Interviewer: This site on a U2A'/phosphoprotein 32 family A C-terminal domain-containing protein from Neoptera mixes exposed aromatic rings with small hydroxyl groups and charges of both signs. How does a minibinder cover the rings while satisfying their polar neighbours?

The target sequence is: MAKRLTEEMVIARTKISDLSKIKRLNCWGSELVDVSLLRRIPNVEVLSLSINKIDTLVDFQFCKRLEELYIRQNDIRNLHEVVYLQNLTNLKNLWLGENPCCNTDGYRLAVIKALPQLQKLDNVAITQEELRDSQRRGKALCHPEDAHEESEEEYVAEVA

The starting binder is: NNEGESLEEVFDQALASMTRIARMYKKFGNSPRMKDLFAIGMSLFIAAAATGDKETARKLLSQLQKVVELAKEEAKKQIAEKKKKKKN

Modelled complex:
């Protein structure tokens, strides 16, 4: 059964019953797949969701105040998913390592190009040289729906 | 700013370190030293996760990272011992 982030889990972890007041949430290692509840936690600034089974970043776009996202060792297969984070202007620290999308050629520069607001990616500070390189040679990413079929079909065929 | 790390960042660094130790333990847990390193690592991780104080968590993380290096050394030793047995 796909596990869903619930209000009960969030209240238990934060001891805050008003979801709009939650600034920091840690639900690591909880086998989560569905985090659509995040759409009701719009003021969260720090999310620690490492070691889960999350396969899309779509729900994170609603967390407009997000500054730090720790989503290491999840199930994000399509690198284009990071475009959902593009409008999170406060996002400075992203840990996306050990997701299948990390096996994409040019992974680091593509992420830096898509998310120029980042200061740190995968626990390694982003240098000015990397930022310049990402603008020159980083692969352009597009909205996941526009690239979804190509990337997902190729990945699934390889695994099958 | 120049301190750099949030408490949550320190936590995820500790979690990543502990995950590395756990993977090595899964492969080489028959080694008494690897068993000891796993137990020490788990104790450090639990303390780092529980503290709530960034400086204390940072110090515990530093100790946990040293355990990672010791576990890597033990894993290399175990791999070398397996290669000797296969050749003999």
């Amino acid at each position: 059964m796909a596990k869903r982030l619930t209000e009960e889990m969030v209240i238990a972890r934060t001891k805050i019953s008003d979801l709009s007041k939650i600034k920091r949430l840690n639900c690591w290692g909880s086998e989560l797949v569905d985090v659509s509840l995040l759409r009701r936690i719009p003021n969260v600034e720090v999310l620690s969701l490492s070691i889960n089974k999350i396969d899309t970043l779509v729900d994170f776009q609603f967390c407009k105040r997000l500054e730090e996202l720790y989503i290491r060792q999840n199930d994000i297969r399509n690198l284009h998913e990071v475009v959902y984070l593009q409008n999170l202007t406060n996002l400075k620290n992203l840990w996306l390592g050990e997701n299948p999308c990390c096996n994409t050629d040019g992974y680091r520069l593509a992420v830096i190009k898509a998310l120029p607001q980042l200061q740190k990616l995968d626990n390694v500070a982003i240098t000015q040289e990397e930022l310049r390189d990402s603008q020159r040679r980083g692969k352009a990413l597009c909205h996941p729906e526009d690239a979804h079929e190509e990337s997902e079909e190729e990945y699934v065929a390889e695994v099958a | 700013n120049n301190e750099g790390e949030s408490l949550e960042e320190v936590f995820d660094q500790a979690l990543a370190s502990m995950t590395r130790i756990a993977r090595m333990y899964k492969k080489f847990g028959n080694s008494p030293r690897m068993k000891d390193l796993f137990a020490i690592g788990m104790s450090l991780f639990i303390a780092a996760a529980a503290t709530g104080d960034k400086e204390t968590a940072r110090k515990l993380l530093s100790q946990l990272q040293k355990v990672v290096e010791l576990a890597k050394e033990e894993a290399k030793k175990q791999i070398a011992e397996k290669k000797k047995k296969k050749k003999n």

Designer: It begins with its first helix lying across the target's strands and loops, supported by the second helix. All structures and binding outcomes here are computational estimates, and none has been measured.

Interviewer: The first trial combines Ser6Ala and Glu8Arg. Binder Ser6, in a loop, hydrogen-bonds to target Glu68. Glu8, on the first helix, forms a salt bridge with target Arg24, touches Val46 and lies near the like-charged Glu68. What happens?

Designer: The pair is predicted to weaken binding greatly, and no reliable bound arrangement emerges. Arginine may be repelled by target Arg24, but the serine hydroxyl disappears too, so the causes are entangled.

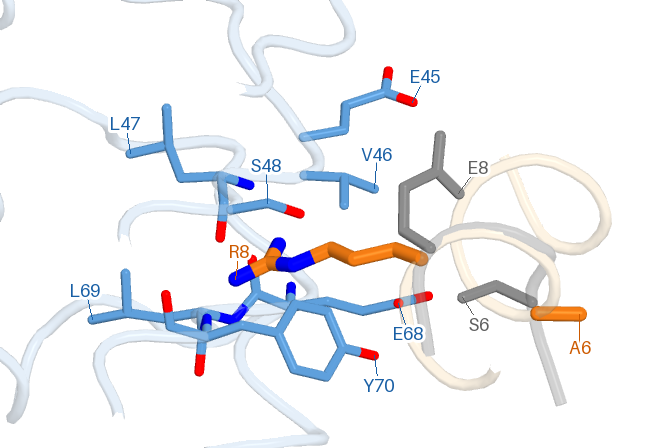
Ser6Ala and Glu8Arg are overlaid on the earlier pose near target Val46, Glu68 and Tyr70, with old side chains gray, new ones orange and target residues blue. Here and below, any dashes link polar atoms that lie close in one sampled model; some don't hold up in repeat predictions, and the text doesn't count them.

Interviewer: What about Phe11Gln with Glu55Lys? Binder Phe11 rests against target Trp28, while Glu55, on the third helix, has no lasting target contact.

Designer: This variant is far more likely to bind, by the model, and becomes the working design. Gln11 still meets Trp28, and Lys55 finds no steady partner. The backbone of binder Asp12 gains a hydrogen bond to target Arg72, while binder Gln13 loses one to target Asn123. These shifts don't readily explain the gain, and neither mutation can take sole credit.

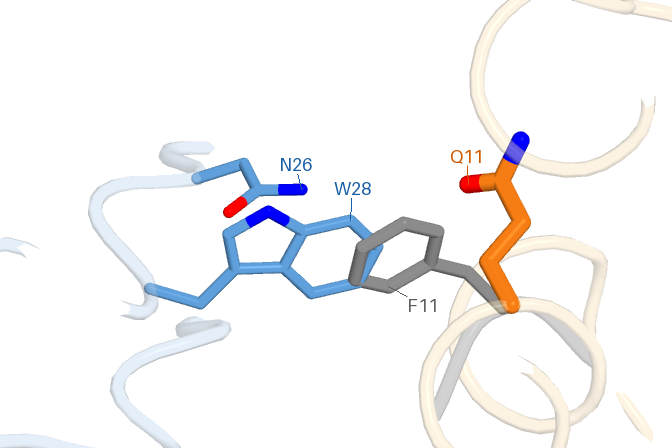
Phe11Gln is shown beside target Asn26 and Trp28.

Interviewer: And Glu8Trp, replacing the acid that contacts target Arg24 and Val46?

Designer: It is expected to hurt badly, leaving the binder without a dependable placement. A bulky neutral ring probably cannot make up for the lost salt bridge.

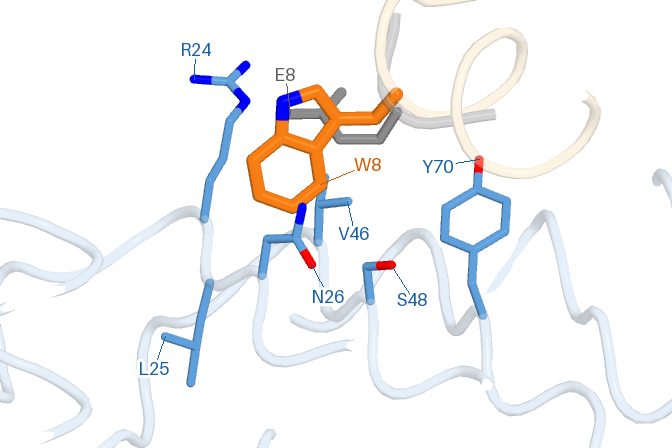
Glu8Trp is shown with target Arg24, Asn26 and Val46.

Interviewer: Suppose Glu8Trp comes with Asp12Glu. Binder Asp12 hydrogen-bonds to target Ser50, lies against Tyr70 and Trp95, and holds Arg72 through both charge and backbone.

Designer: That is less likely to bind than the working design, by the model. Trp8 touches target Arg24, Asn26 and Val46, while Glu12 hydrogen-bonds to target Trp28, Ser48 and Ser50. Binder Ala16 also gains contact with target Trp95. The setback is smaller than with Glu8Trp alone, suggesting that the longer acid partly compensates.

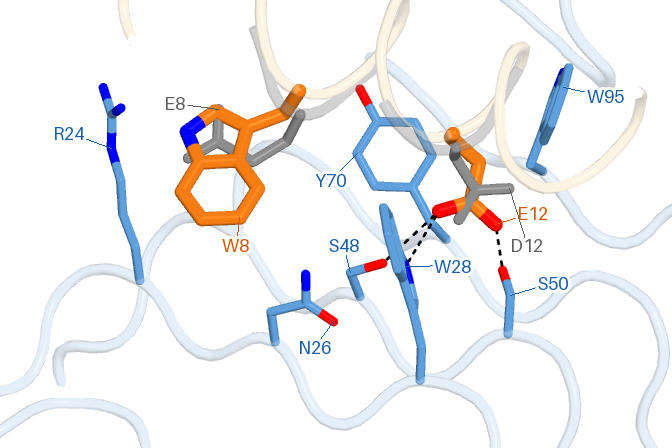
Glu8Trp and Asp12Glu appear among target Arg24, Trp28, Ser48 and Ser50.

Interviewer: Next come Glu8Lys and Glu9Val. Binder Glu8 pairs with target Arg24; its neighbour Glu9 pairs with target Lys120, hydrogen-bonds to Asn93 and leans on Tyr70.

Designer: Together they are predicted to be very damaging, with no convincing complex. Removing both salt bridges and placing a positive charge near Arg24 is a plausible cause.

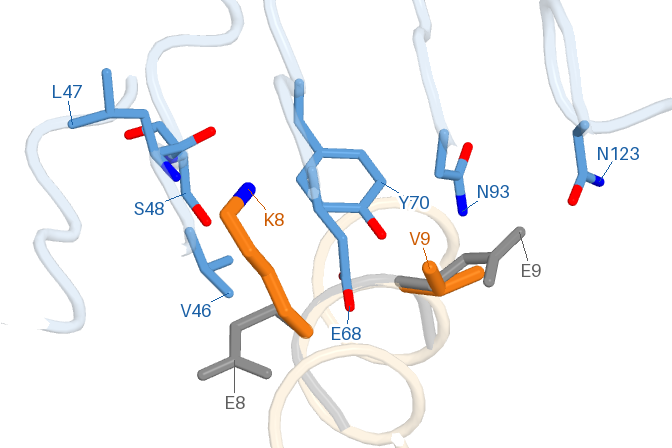
Glu8Lys and Glu9Val are overlaid on the earlier pose near target Val46, Tyr70 and Asn93.

Interviewer: How does Glu9Ala fare, trimming the side chain that reaches target Tyr70, Asn93 and Lys120?

Designer: It is predicted to be tolerated, with essentially no change, so the working design keeps Glu9. Alanine still touches Tyr70, and binder Glu5 takes up a salt bridge with Lys120. A nearby acid may therefore cover for the missing one.

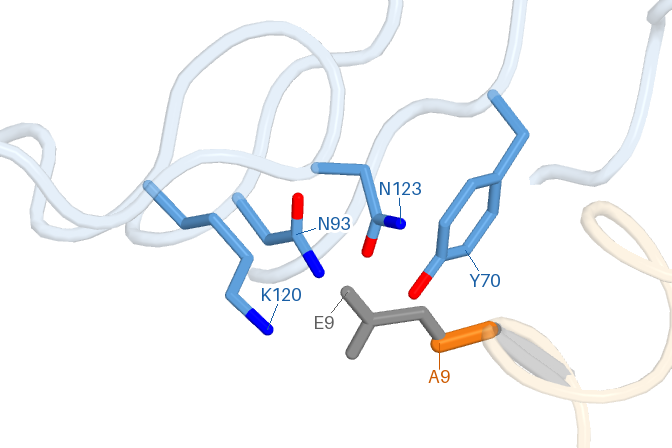
Glu9Ala is shown with target Tyr70, Asn93 and Lys120.

Interviewer: On the second helix, binder Ala49 sits against target Trp28. What does Ala49Tyr do?

Designer: It is predicted to weaken binding sharply, and the binder's position becomes uncertain. The large ring may disturb the close approach that a methyl group allows.

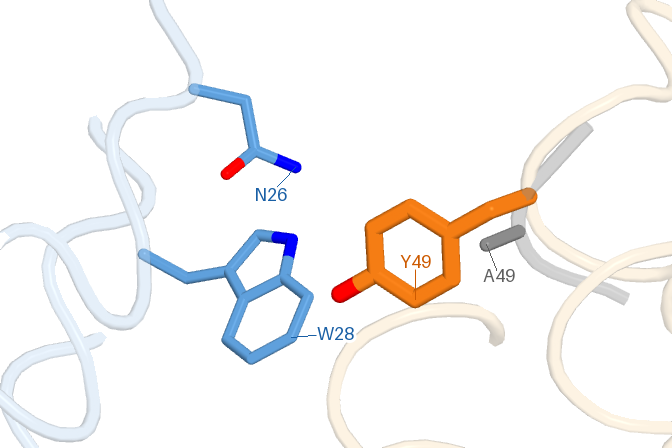
Ala49Tyr is shown beside target Asn26 and Trp28.

Interviewer: Another trial pairs Glu8Trp with Gly52Glu. One replaces the partner of target Arg24, the other a binder loop glycine with no regular target contact.

Designer: The combination is expected to hurt greatly and yields no trustworthy pose. Glu8Trp behaves that way alone, so all we learn about Gly52Glu is that it offers no rescue.

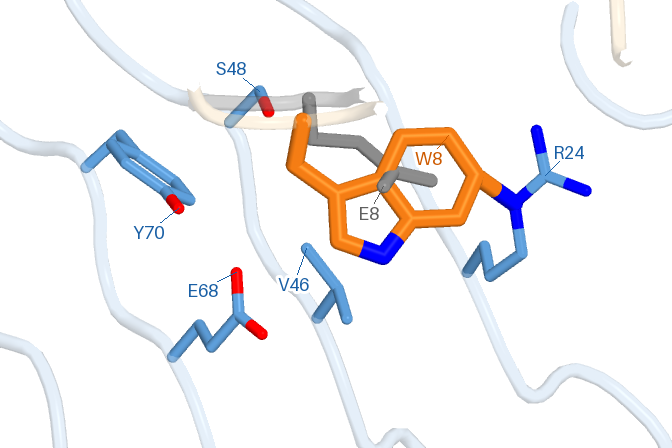
Glu8Trp is shown near target Arg24, Val46 and Glu68.

Interviewer: Binder Leu15, on the first helix, nestles against target Trp28 and Ile51. What about Leu15Ile?

Designer: By the model, it is much less likely to bind, with no settled placement. Isoleucine is equally large but branches nearer the backbone, so this patch probably depends on shape as well as hydrophobicity.

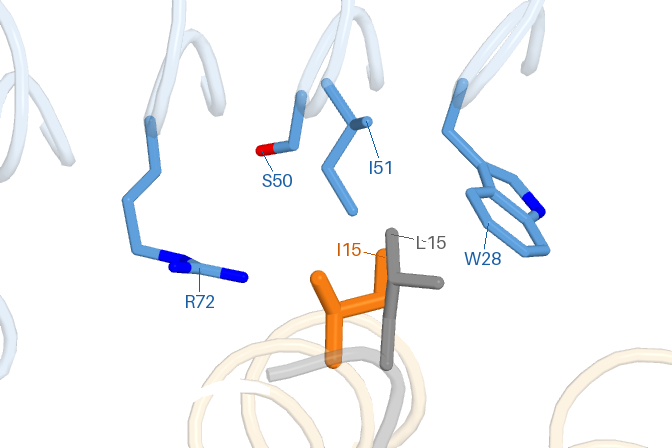
Leu15Ile is shown with target Trp28, Ile51 and Arg72.

Interviewer: Now take Asp12Glu alone, at the position touching target Ser50, Tyr70, Arg72 and Trp95.

Designer: It is predicted to strengthen binding greatly and joins Phe11Gln and Glu55Lys in the working design. Glu12 hydrogen-bonds to both target Ser48 and Ser50 and lies against Trp28, Tyr70 and Trp95, giving up the Arg72 links. Binder Gln13 regains its hydrogen bond to target Asn123, and binder Ala16 meets Trp95. The extra methylene apparently lets the same charge reach both hydroxyls while covering more aromatic surface.

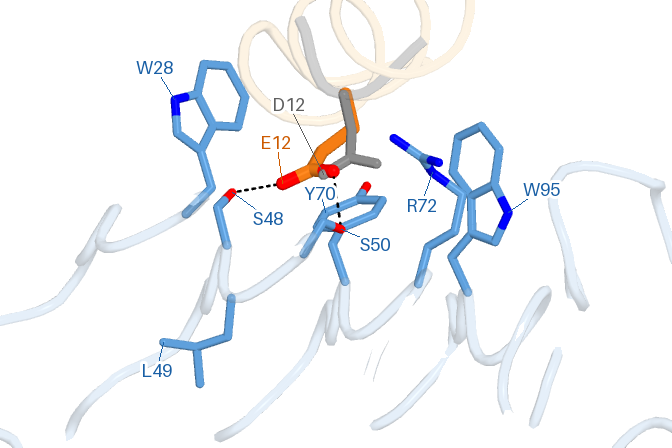
Asp12Glu is shown among target Trp28, Ser48, Ser50, Tyr70 and Trp95.

Interviewer: What of Ser6Ala alone, removing the hydroxyl that bonds to target Glu68?

Designer: It is predicted to be highly damaging. Ala6 makes no lasting contact, and binder Glu9 loses target Tyr70 and Asn93. New hydrogen bonds from binder Glu12 to target Trp28 and binder Thr19 to target Arg72 don't compensate. The serine may hold the start of the helix in position.

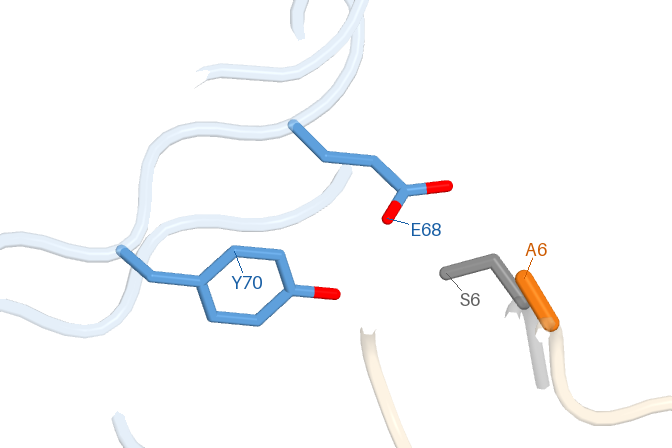
Ser6Ala is shown near target Glu68 and Tyr70.

Interviewer: Consider Gln11Ile with Leu15Trp. Both existing residues touch target Trp28, and the leucine also meets Ile51.

Designer: They are expected to hurt severely, and no reliable complex forms. Tryptophan may crowd the space that suits leucine, though the change at position 11 could contribute.

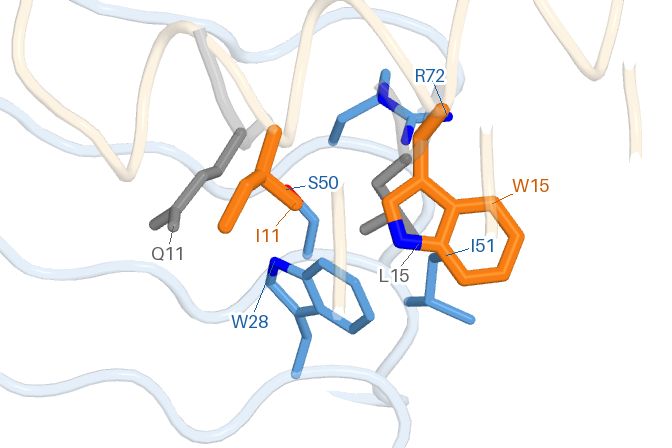
Gln11Ile and Leu15Trp appear beside target Trp28 and Ile51.

Interviewer: And Glu8Thr with Glu9Lys, changing the acids paired with target Arg24 and Lys120?

Designer: The model makes this variant far less likely to bind and cannot place it with confidence. Threonine lacks the charge to pair with Arg24, and lysine may repel Lys120, but their effects aren't separated.

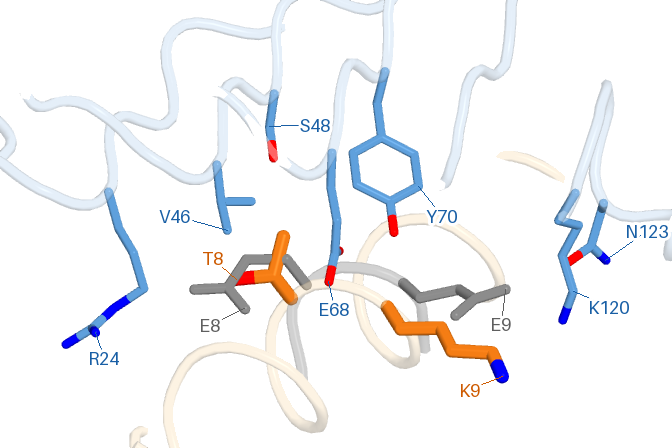
Glu8Thr and Glu9Lys are shown with target Arg24, Tyr70 and Lys120.

Interviewer: What follows from Ala16Val and Ala49Phe? The first alanine touches target Arg72 and Trp95, the second target Trp28.

Designer: The pair is predicted to weaken binding substantially. Both larger residues keep those partners, but binder Gln11 and Glu12 lose contact with Trp28. Glu12 also trades its bond to target Ser48 for a salt bridge with Arg72. Added bulk at either position may shift the first helix.

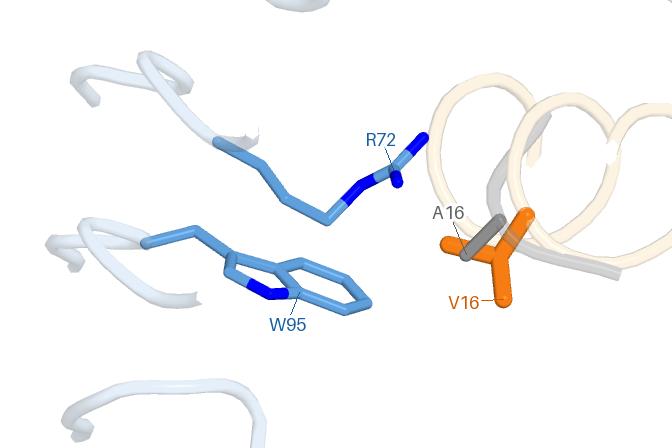
Ala16Val is shown against target Arg72 and Trp95.

Interviewer: How about Ala16Gln with Arg23Asn? Binder Ala16 contacts target Arg72 and Trp95. Farther along the helix, Arg23 hydrogen-bonds to target Gln73 and forms a salt bridge with Glu98.

Designer: That is expected to hurt, so the working design stands. Gln16 keeps the alanine's partners, but Asn23 has no steady contact. Binder Glu12 again loses target Trp28 and Ser48 while pairing with Arg72. The lost arginine contacts, the bulk at position 16, or both could be responsible.

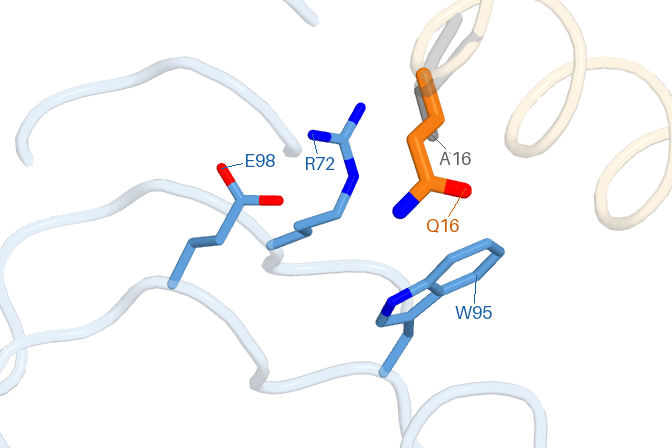
Ala16Gln is shown with target Arg72, Trp95 and Glu98.

Interviewer: Which design comes out best overall?

Designer: The one carrying Phe11Gln, Asp12Glu and Glu55Lys. By the model, it is far more likely to bind than the starting binder, and its interface is confidently predicted.

Its sequence is: NNEGESLEEVQEQALASMTRIARMYKKFGNSPRMKDLFAIGMSLFIAAAATGDKKTARKLLSQLQKVVELAKEEAKKQIAEKKKKKKN

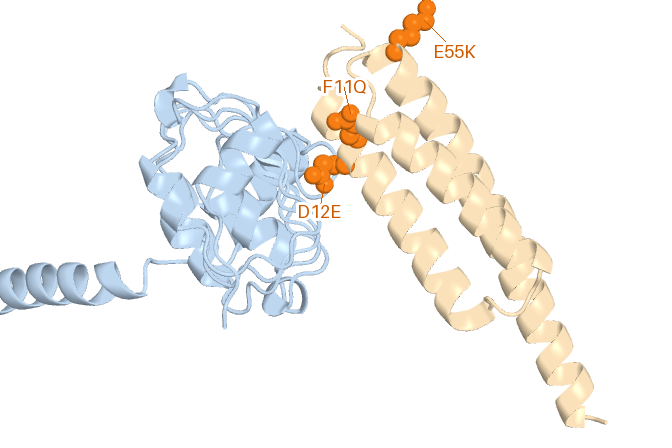
The final complex shows the target in pale blue and the binder in pale orange, with Phe11Gln, Asp12Glu and Glu55Lys as orange spheres.

Interviewer: So what does this target want from a binder?

Designer: The predictions favor a helix with glutamate at position 12, long enough to reach target Ser48 and Ser50 among the aromatic rings. They favor binder Ser6 for its hydroxyl toward target Glu68, binder Glu8 for its charge opposite target Arg24, and binder Leu15 for its fit against target Trp28 and Ile51. Binder Gln11 and Lys55 are supported only as a pair, and Arg23 appears useful opposite target Gln73 and Glu98, though it is never changed alone. Position 9 accepts alanine.

They argue against replacing the acid at 8, removing the hydroxyl at 6 or reshaping the leucine at 15. Positive charges at 8 or 9 and bulk at 16 also look unfavorable, although that evidence comes from paired mutations. At 49, beside target Trp28, they favor a small alanine over an aromatic ring.